Biochemist: The target is a peptidase C-terminal archaeal/bacterial domain-containing protein from Oscillatoria sp. FACHB-1407.

Target sequence: MTAEVKAQSSSEILLQETGVLETGDASLSSSGILYDEYTFEGSAGIPIRINWSSEEFPANLILLDSGYSILAIIAANGELIQEAGDSAIQNLETRPTATGASAGFSLSQPGMYRVIIAAPDAASDGQYSLSVVTETAP

Starting nanobody, numbered sequentially along the chain: QVQLQESGGGLVQPGGSLRLSCAASGDILNILVMGWYRQSPGKQRELVATIFENGGTNHVYSVKGRFTISRENAKNAWYLQMNSLKPEDTGVYYCHAIDWSFRRSWGQGTQVTVSS

Predicted structure:
Amino acid sequence: MTAEVKAQSSSEILLQETGVLETGDASLSSSGILYDEYTFEGSAGIPIRINWSSEEFPANLILLDSGYSILAIIAANGELIQEAGDSAIQNLETRPTATGASAGFSLSQPGMYRVIIAAPDAASDGQYSLSVVTETAP
Amino acid sequence: QVQLQESGGGLVQPGGSLRLSCAASGDILNILVMGWYRQSPGKQRELVATIFENGGTNHVYSVKGRFTISRENAKNAWYLQMNSLKPEDTGVYYCHAIDWSFRRSWGQGTQVTVSS
Repeated sequence: MTAEVKAQSSSEILLQETGVLETGDASLSSSGILYDEYTFEGSAGIPIRINWSSEEFPANLILLDSGYSILAIIAANGELIQEAGDSAIQNLETRPTATGASAGFSLSQPGMYRVIIAAPDAASDGQYSLSVVTETAP
Repeated sequence: QVQLQESGGGLVQPGGSLRLSCAASGDILNILVMGWYRQSPGKQRELVATIFENGGTNHVYSVKGRFTISRENAKNAWYLQMNSLKPEDTGVYYCHAIDWSFRRSWGQGTQVTVSS
């Protein structure tokens, strides 16, 4: 028996989705913006990476807590639009990718969190991909 | 696009209260998030609180427990209730909107002064 056995760490997929924003299936905002909402269980202090993309429309991302308090709003081009003024998330960084964007961060509290993928206007719809993973890869 | 107009600023003693109001007009159904920002003398404009379209709120640490953002749908109005005011809360307070296309709109600002 070795004393060197450490706690196991592994990358974990918290969400993996290929979705479609389309009338009849997706939610509508008050102004007719199509969006989909997903939830995931987060752990405090564990680095997370969210990736999302679409070749059909500029996909925007909104990260929220279970009570719909906004933690971050990130545009399809990776631009950080809004971050919570409290330290609900830590070390937030965002960047563009070829057809979407990526955000890395840690959560301050465990619990249920929400991710919204939204169209940029009422005329936009289409297919997108979304993943939420831990960055503590094995 | 939305147009925003603040009101309710003024002079108040430390420990006092004020309620700021923001009236919105124009394309108000397209608002994704409303917020209050403030600018103290010699400083950059800073976030104070936000409220999401469906009611979720966030407040920065320095005002949590003292300030409350809220919405009155029937009047297309947003509020910032400010209690237990301190001299460091002095500044110009701005109502701010981000719409679903991430366009930003600002009000003209209302002065809040906390002083003996």

Structural biologist: None of these binders has been made or assayed; all structures and binding effects are computed.

Biochemist: What happens on changing the binder's arginine 104 to glutamate?

Structural biologist: Predicted binding stays about level. In CDR3, Arg104 hydrogen-bonds to the target's Ile81 backbone, whereas glutamate only grazes the target's Gln82. The binder shifts, trading contacts elsewhere, so that bond seems dispensable. The parent sequence stays.

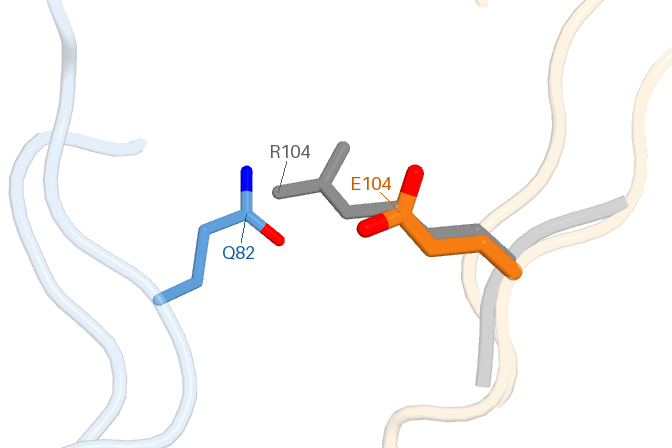
Arginine 104 to glutamate near the target's Gln82, with the old binder laid onto the new pose; the old side chain is gray, the new orange and target residues blue. These views use one predicted model apiece and draw its polar contacts as dashes; the description keeps to bonds found in a majority of the models.

Biochemist: And tryptophan 100 to serine, also in CDR3?

Structural biologist: That is predicted to diminish binding sharply. Trp100 lies against the target's Ser29, Ile33, Tyr35, Ile62 and Ala118, and with serine no reliable pose emerges. A small hydroxyl side chain presumably cannot cover this largely hydrophobic patch.

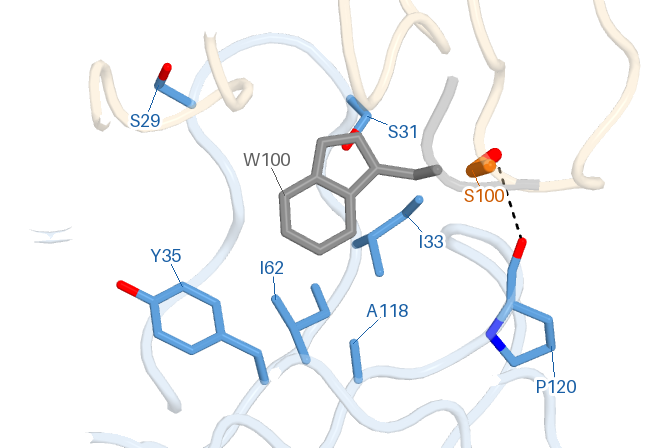
Tryptophan 100 to serine, with the target's Ile33, Tyr35, Ile62 and Ala118.

Biochemist: What about leucine 29 to tyrosine, leucine 32 to glycine and phenylalanine 102 to alanine together?

Structural biologist: The variant comes out far behind in the prediction, with no dependable pose. In the parent sequence, CDR1's Leu29 and Leu32 touch the target's Ser30 and Ile62 respectively, while CDR3's Phe102 covers the target's Asn60, Ile73, Ala75 and Ile81. Lost hydrophobic bulk is a plausible cause, but the replacements cannot be separated.

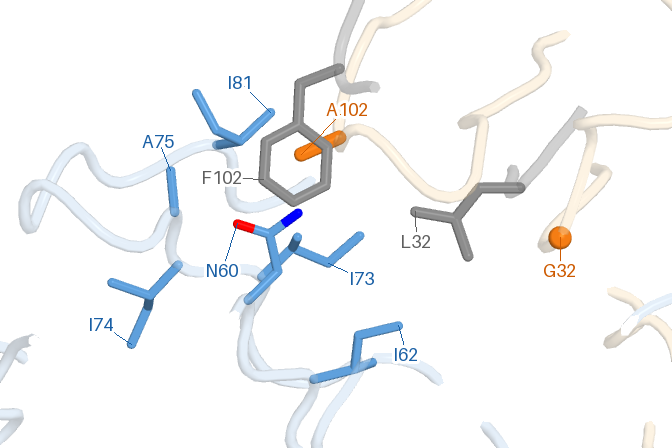
Phenylalanine 102 to alanine and leucine 32 to glycine, with the target's Asn60, Ile62, Ile73 and Ile81.

Biochemist: Suppose we combine leucine 32 to phenylalanine, phenylalanine 52 to tyrosine and arginine 104 to histidine.

Structural biologist: These are predicted to diminish binding greatly, and the binder's placement becomes uncertain. CDR2's Phe52 normally nestles among the target's Leu64, Tyr68, Ile70 and Ile116. An added hydroxyl there, or a ring against the target's Ile62, might fit poorly, though neither is isolated.

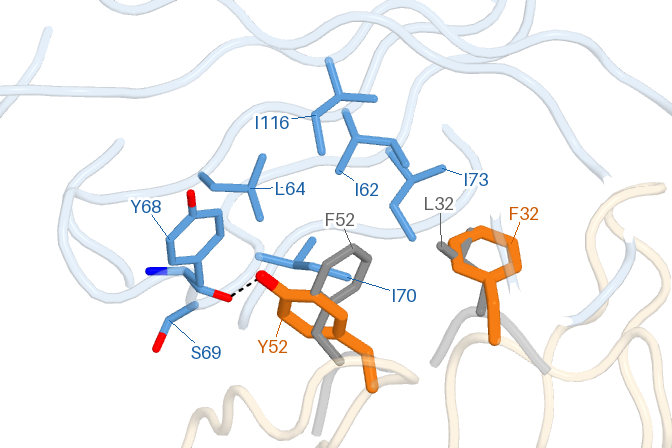
Phenylalanine 52 to tyrosine and leucine 32 to phenylalanine, with the target's Ile62, Leu64, Tyr68 and Ile70.

Biochemist: How does isoleucine 98 to valine fare?

Structural biologist: It comes out behind in the prediction. Ile98, in CDR3, rests against the target's Ile81 and Gln82. Valine is a carbon shorter and scarcely reaches them, suggesting that length matters here.

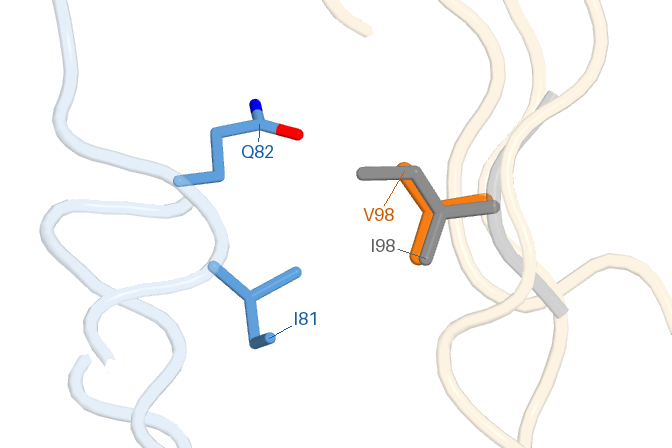
Isoleucine 98 to valine, with the target's Ile81 and Gln82.

Biochemist: Now take leucine 29 to phenylalanine, phenylalanine 52 to leucine and serine 101 to tryptophan.

Structural biologist: The prediction puts this far behind. Leu52 keeps only Ile70 of the ring's target partners, Phe29 merely brushes the target's Ser30, and Trp101 loses serine's hydrogen bond to the target's Pro120 backbone. The binder's Asn30 also loses its bond to the target's Ser31. Any of these could contribute.

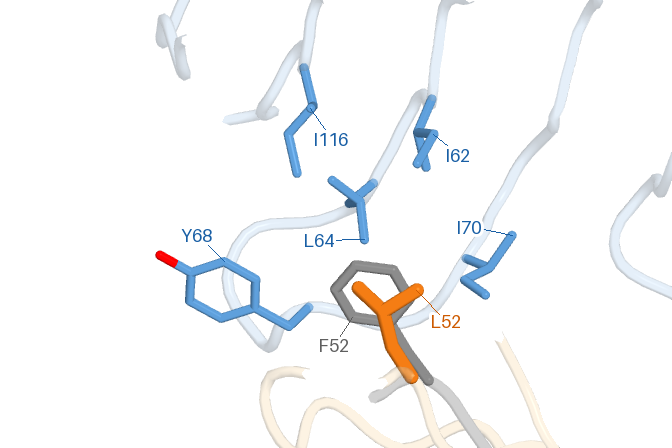
Phenylalanine 52 to leucine, with the target's Leu64, Tyr68, Ile70 and Ile116.

Biochemist: What of leucine 29 to histidine, glutamate 53 to glutamine and tryptophan 100 to isoleucine?

Structural biologist: Together they are predicted to diminish binding severely, leaving no trustworthy pose. They alter both Leu29 and Glu53 beside the target's Ser30, whose backbone and side chain hydrogen-bond with that CDR2 glutamate. Losing the broad Trp100 ring is a suspect given the serine variant, but is not isolated here.

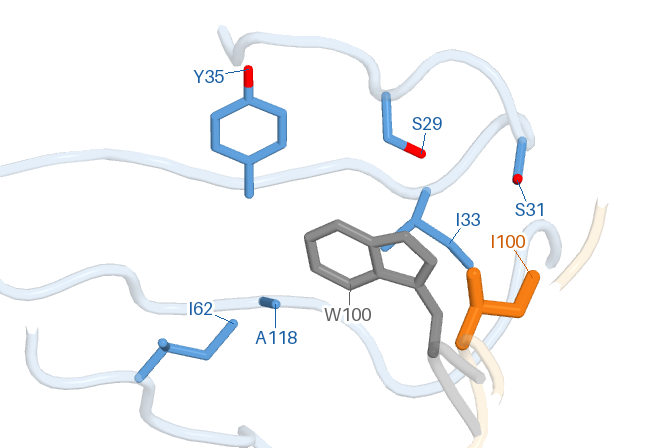
Tryptophan 100 to isoleucine, with the target's Ile33, Tyr35, Ile62 and Ala118.

Biochemist: And glycine 56 to leucine, in CDR2?

Structural biologist: Predicted binding is essentially unchanged. Glycine hardly meets the target's Gly67, Tyr68 and Ser69, while leucine leans on Tyr68. The pose shifts, however, and the binder's Asn54 and Phe52 lose packing against the target's Tyr68 and Ile70 respectively, perhaps cancelling the gain.

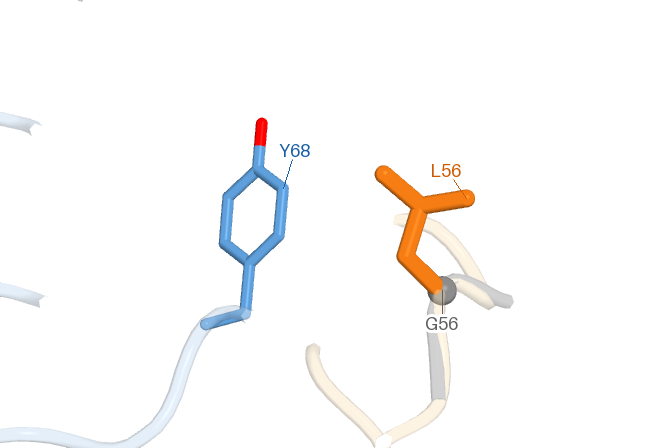
Glycine 56 to leucine beside the target's Tyr68, with the old binder laid onto the new pose.

Biochemist: What does phenylalanine 52 to methionine do alone?

Structural biologist: It is predicted to diminish binding. Methionine retains the target's Leu64 and Ile70 but loses Tyr68 and Ile116. A flexible chain apparently fills this hydrophobic site less well than a flat ring.

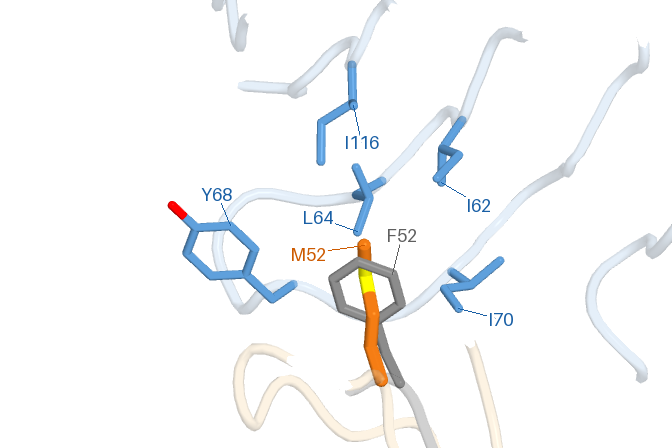
Phenylalanine 52 to methionine, with the target's Leu64, Tyr68, Ile70 and Ile116.

Biochemist: How about glycine 56 to isoleucine?

Structural biologist: This comes out ahead in the prediction and becomes the parent sequence. Ile56 meets the target's Tyr68 as the pose shifts. The binder's Asn54 gains a hydrogen bond to that tyrosine, and Phe102 reaches the target's Ile62, though other contacts go. Leucine also touched Tyr68, so that contact alone cannot explain the gain.

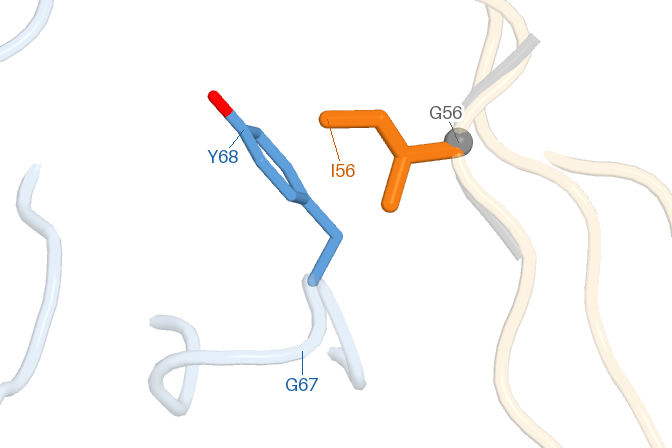
Glycine 56 to isoleucine near the target's Gly67 and Tyr68, with the old binder laid onto the new pose.

Biochemist: What follows from valine 33 to leucine, asparagine 54 to lysine and asparagine 58 to aspartate?

Structural biologist: The combination is predicted to boost binding, and all three carry forward. CDR1's Leu33 touches the target's Ile70, as valine did. In CDR2, Lys54 lies along the target's Tyr68 without asparagine's hydrogen bond, and Asp58 gives up a bond to the target's Ser69. The binder shifts, bringing Leu32 onto the target's Ile73 and letting Tyr37 and Thr50 bond to the target's Gln82 and Ile70 backbone respectively. No single replacement can take the credit from this comparison.

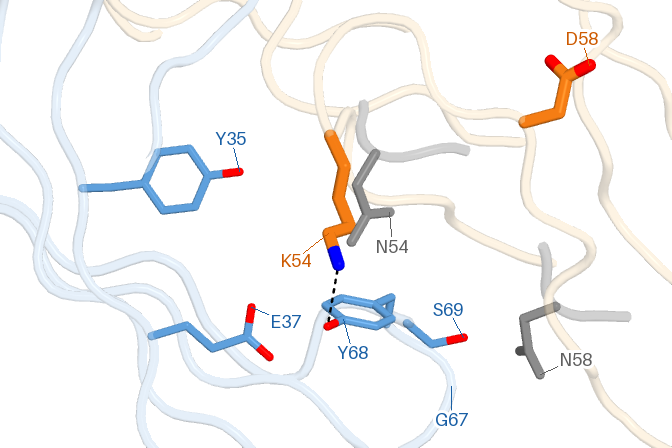
Asparagine 54 to lysine and asparagine 58 to aspartate, with the target's Tyr35, Glu37, Tyr68 and Ser69.

Biochemist: What if we return lysine 54 to asparagine?

Structural biologist: That falls far behind in the prediction. Asparagine only skims the target's Tyr35 and Tyr68, the pose moves, and those new contacts from the binder's Leu32, Tyr37 and Thr50 disappear. Lysine therefore matters in this background, perhaps because its long chain against Tyr68 steadies the pose.

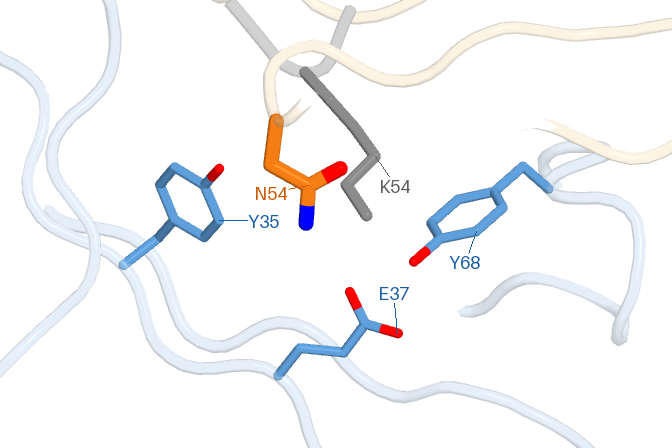
Lysine 54 to asparagine, with the target's Tyr35, Glu37 and Tyr68.

Biochemist: Consider leucine 32 to lysine, isoleucine 51 to tyrosine and glycine 55 to leucine.

Structural biologist: They are predicted to diminish binding heavily, and no convincing pose forms. Lysine puts a charge where Leu32 meets the target's Ile62 and Ile73. CDR2's Ile51 and Gly55 have little target contact, but added bulk could distort their loop. The cause remains unresolved.

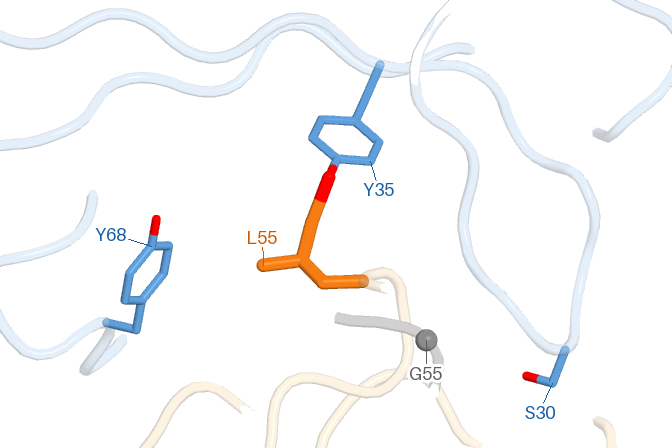
Glycine 55 to leucine, with the target's Ser30, Tyr35 and Tyr68.

Biochemist: And phenylalanine 102 to leucine?

Structural biologist: It comes out behind in the prediction. Leucine keeps the target's Asn60, Ala75 and Ile81 but misses Ile73, which the binder's Leu32 also loses. The ring probably spans this patch better.

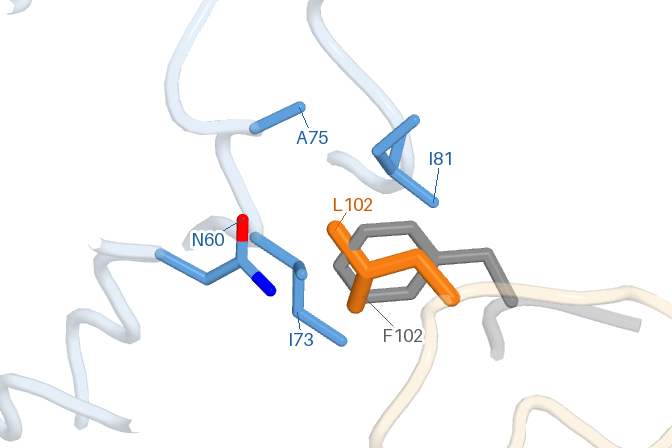
Phenylalanine 102 to leucine, with the target's Asn60, Ile73, Ala75 and Ile81.

Biochemist: What about phenylalanine 102 to isoleucine?

Structural biologist: Here the prediction is far behind. Isoleucine keeps the target's Ile73 but misses Ala75, and the binder's Leu32, Thr50 and Phe52 each lose contact elsewhere. Hydrophobicity alone seems insufficient, although the contacts do not clearly explain why isoleucine costs more than leucine.

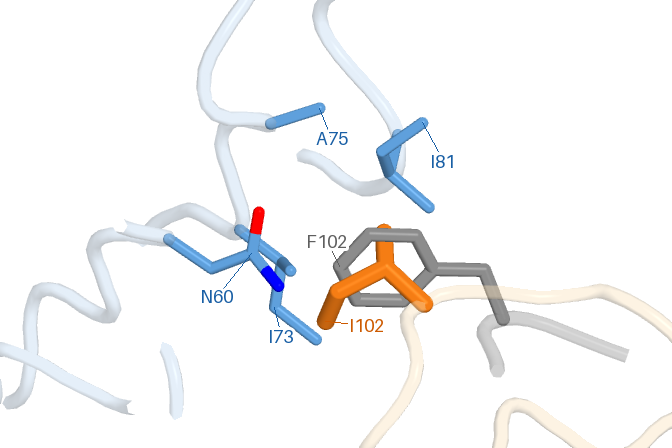
Phenylalanine 102 to isoleucine, with the target's Asn60, Ile73, Ala75 and Ile81.

Biochemist: Suppose we revert isoleucine 56 to glycine.

Structural biologist: That is predicted to boost binding, giving a new parent sequence. Since the replacements at 33, 54 and 58, Ile56 has left the target's Tyr68 and only grazes its Ser30. Glycine makes little contact itself, but the binder's Lys54 now hydrogen-bonds to the target's Tyr35, Thr57 bonds through its backbone to the target's Ser69, and Leu33 reaches the target's Gln82. Some other contacts go, yet flexibility may suit the remodelled loop.

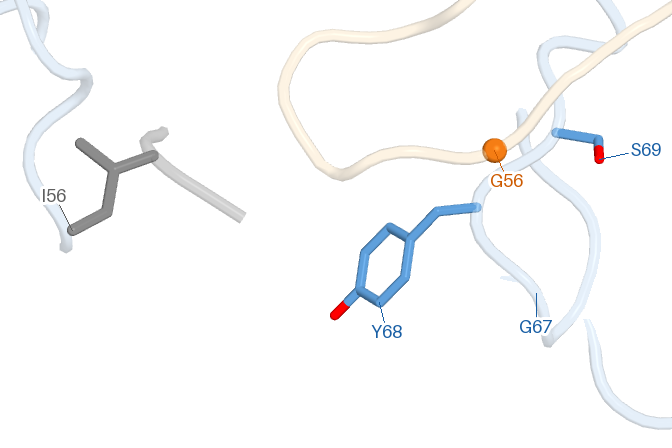
Isoleucine 56 to glycine near the target's Gly67, Tyr68 and Ser69, with the old binder laid onto the new pose.

Biochemist: How do phenylalanine 52 to asparagine, serine 101 to alanine and phenylalanine 102 to tryptophan fare?

Structural biologist: The variant comes out behind in the prediction. Trp102 keeps phenylalanine's partners, but Ala101 loses the bond to the target's Pro120. Asn52 bonds to the target's Tyr68 backbone while giving up Leu64, and CDR1 loses contact with the target's Ser30 and Ser31. New hydrogen bonds elsewhere apparently fail to compensate; the individual effects are unknown.

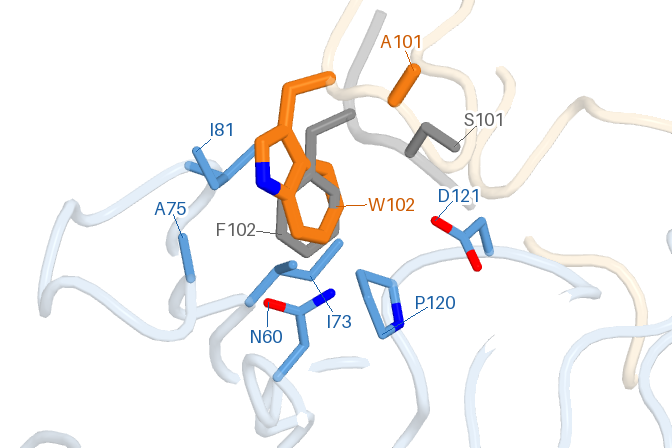
Phenylalanine 102 to tryptophan and serine 101 to alanine, with the target's Asn60, Ile73, Ile81 and Pro120.

Biochemist: And asparagine 30 to lysine, leucine 33 to tyrosine and aspartate 58 to leucine?

Structural biologist: These are predicted to diminish binding markedly. Tyr33 adds contact with the target's Ile73 and a hydrogen bond to its Gln82. However, Lys30 loses the bond to the target's Ser31, and Leu58 loses aspartate's bond to the target's Gly85 backbone. The salt bridge between the binder's Lys64 and the target's Asp86 also breaks. Those losses may outweigh the gains.

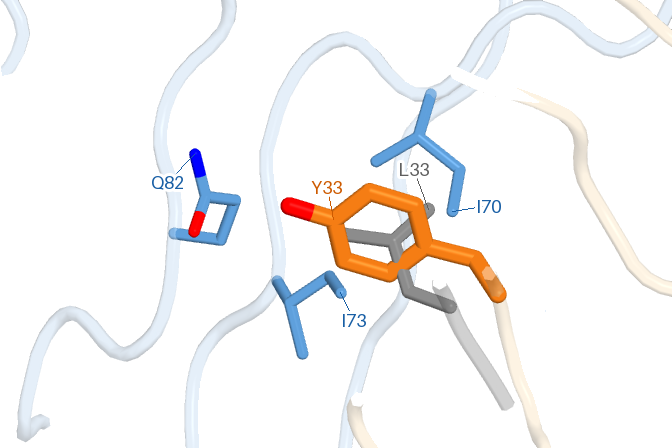
Leucine 33 to tyrosine, with the target's Ile70, Ile73 and Gln82.

Biochemist: Which design is best overall?

Structural biologist: The one carrying valine 33 to leucine, asparagine 54 to lysine and asparagine 58 to aspartate, with Gly56 restored. It comes out far ahead of the start in the prediction, with a confidently modelled interface.

Final sequence: QVQLQESGGGLVQPGGSLRLSCAASGDILNILLMGWYRQSPGKQRELVATIFEKGGTDHVYSVKGRFTISRENAKNAWYLQMNSLKPEDTGVYYCHAIDWSFRRSWGQGTQVTVSS

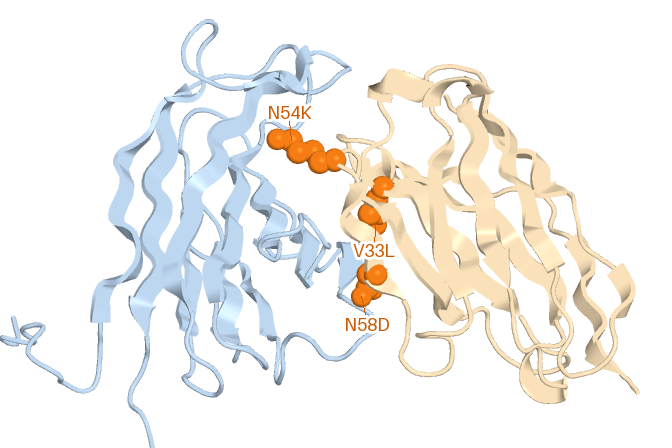
The final complex, with the target pale blue, the binder pale orange and side chains that differ from the start as orange spheres.

Biochemist: So what does this target want from a binder?

Structural biologist: The predictions favor aromatic rings on its hydrophobic patches: Trp100 over the target's Ile33, Ile62 and Ala118, Phe102 over its Ile73, Ala75 and Ile81, and Phe52 among its Leu64, Tyr68 and Ile70. Ile98 needs its full length, and the binder's Leu32 and Leu33 fill in nearby.

They also favor a long, positive side chain at 54, where lysine lies along the target's Tyr68, hydrogen-bonds to its Tyr35 and forms a salt bridge with its Glu37. With that lysine, glycine is preferred to isoleucine at 56. The binder's Asn30, Glu53, Asp58, Lys64 and Ser101 supply polar contacts, though none is varied alone, and Asp58 sits near the like charge of the target's Asp86. Position 104 appears more tolerant. Above all, the predictions argue against shrinking Trp100 or Ile98, swapping either phenylalanine for a non-aromatic chain, or returning Lys54 to asparagine.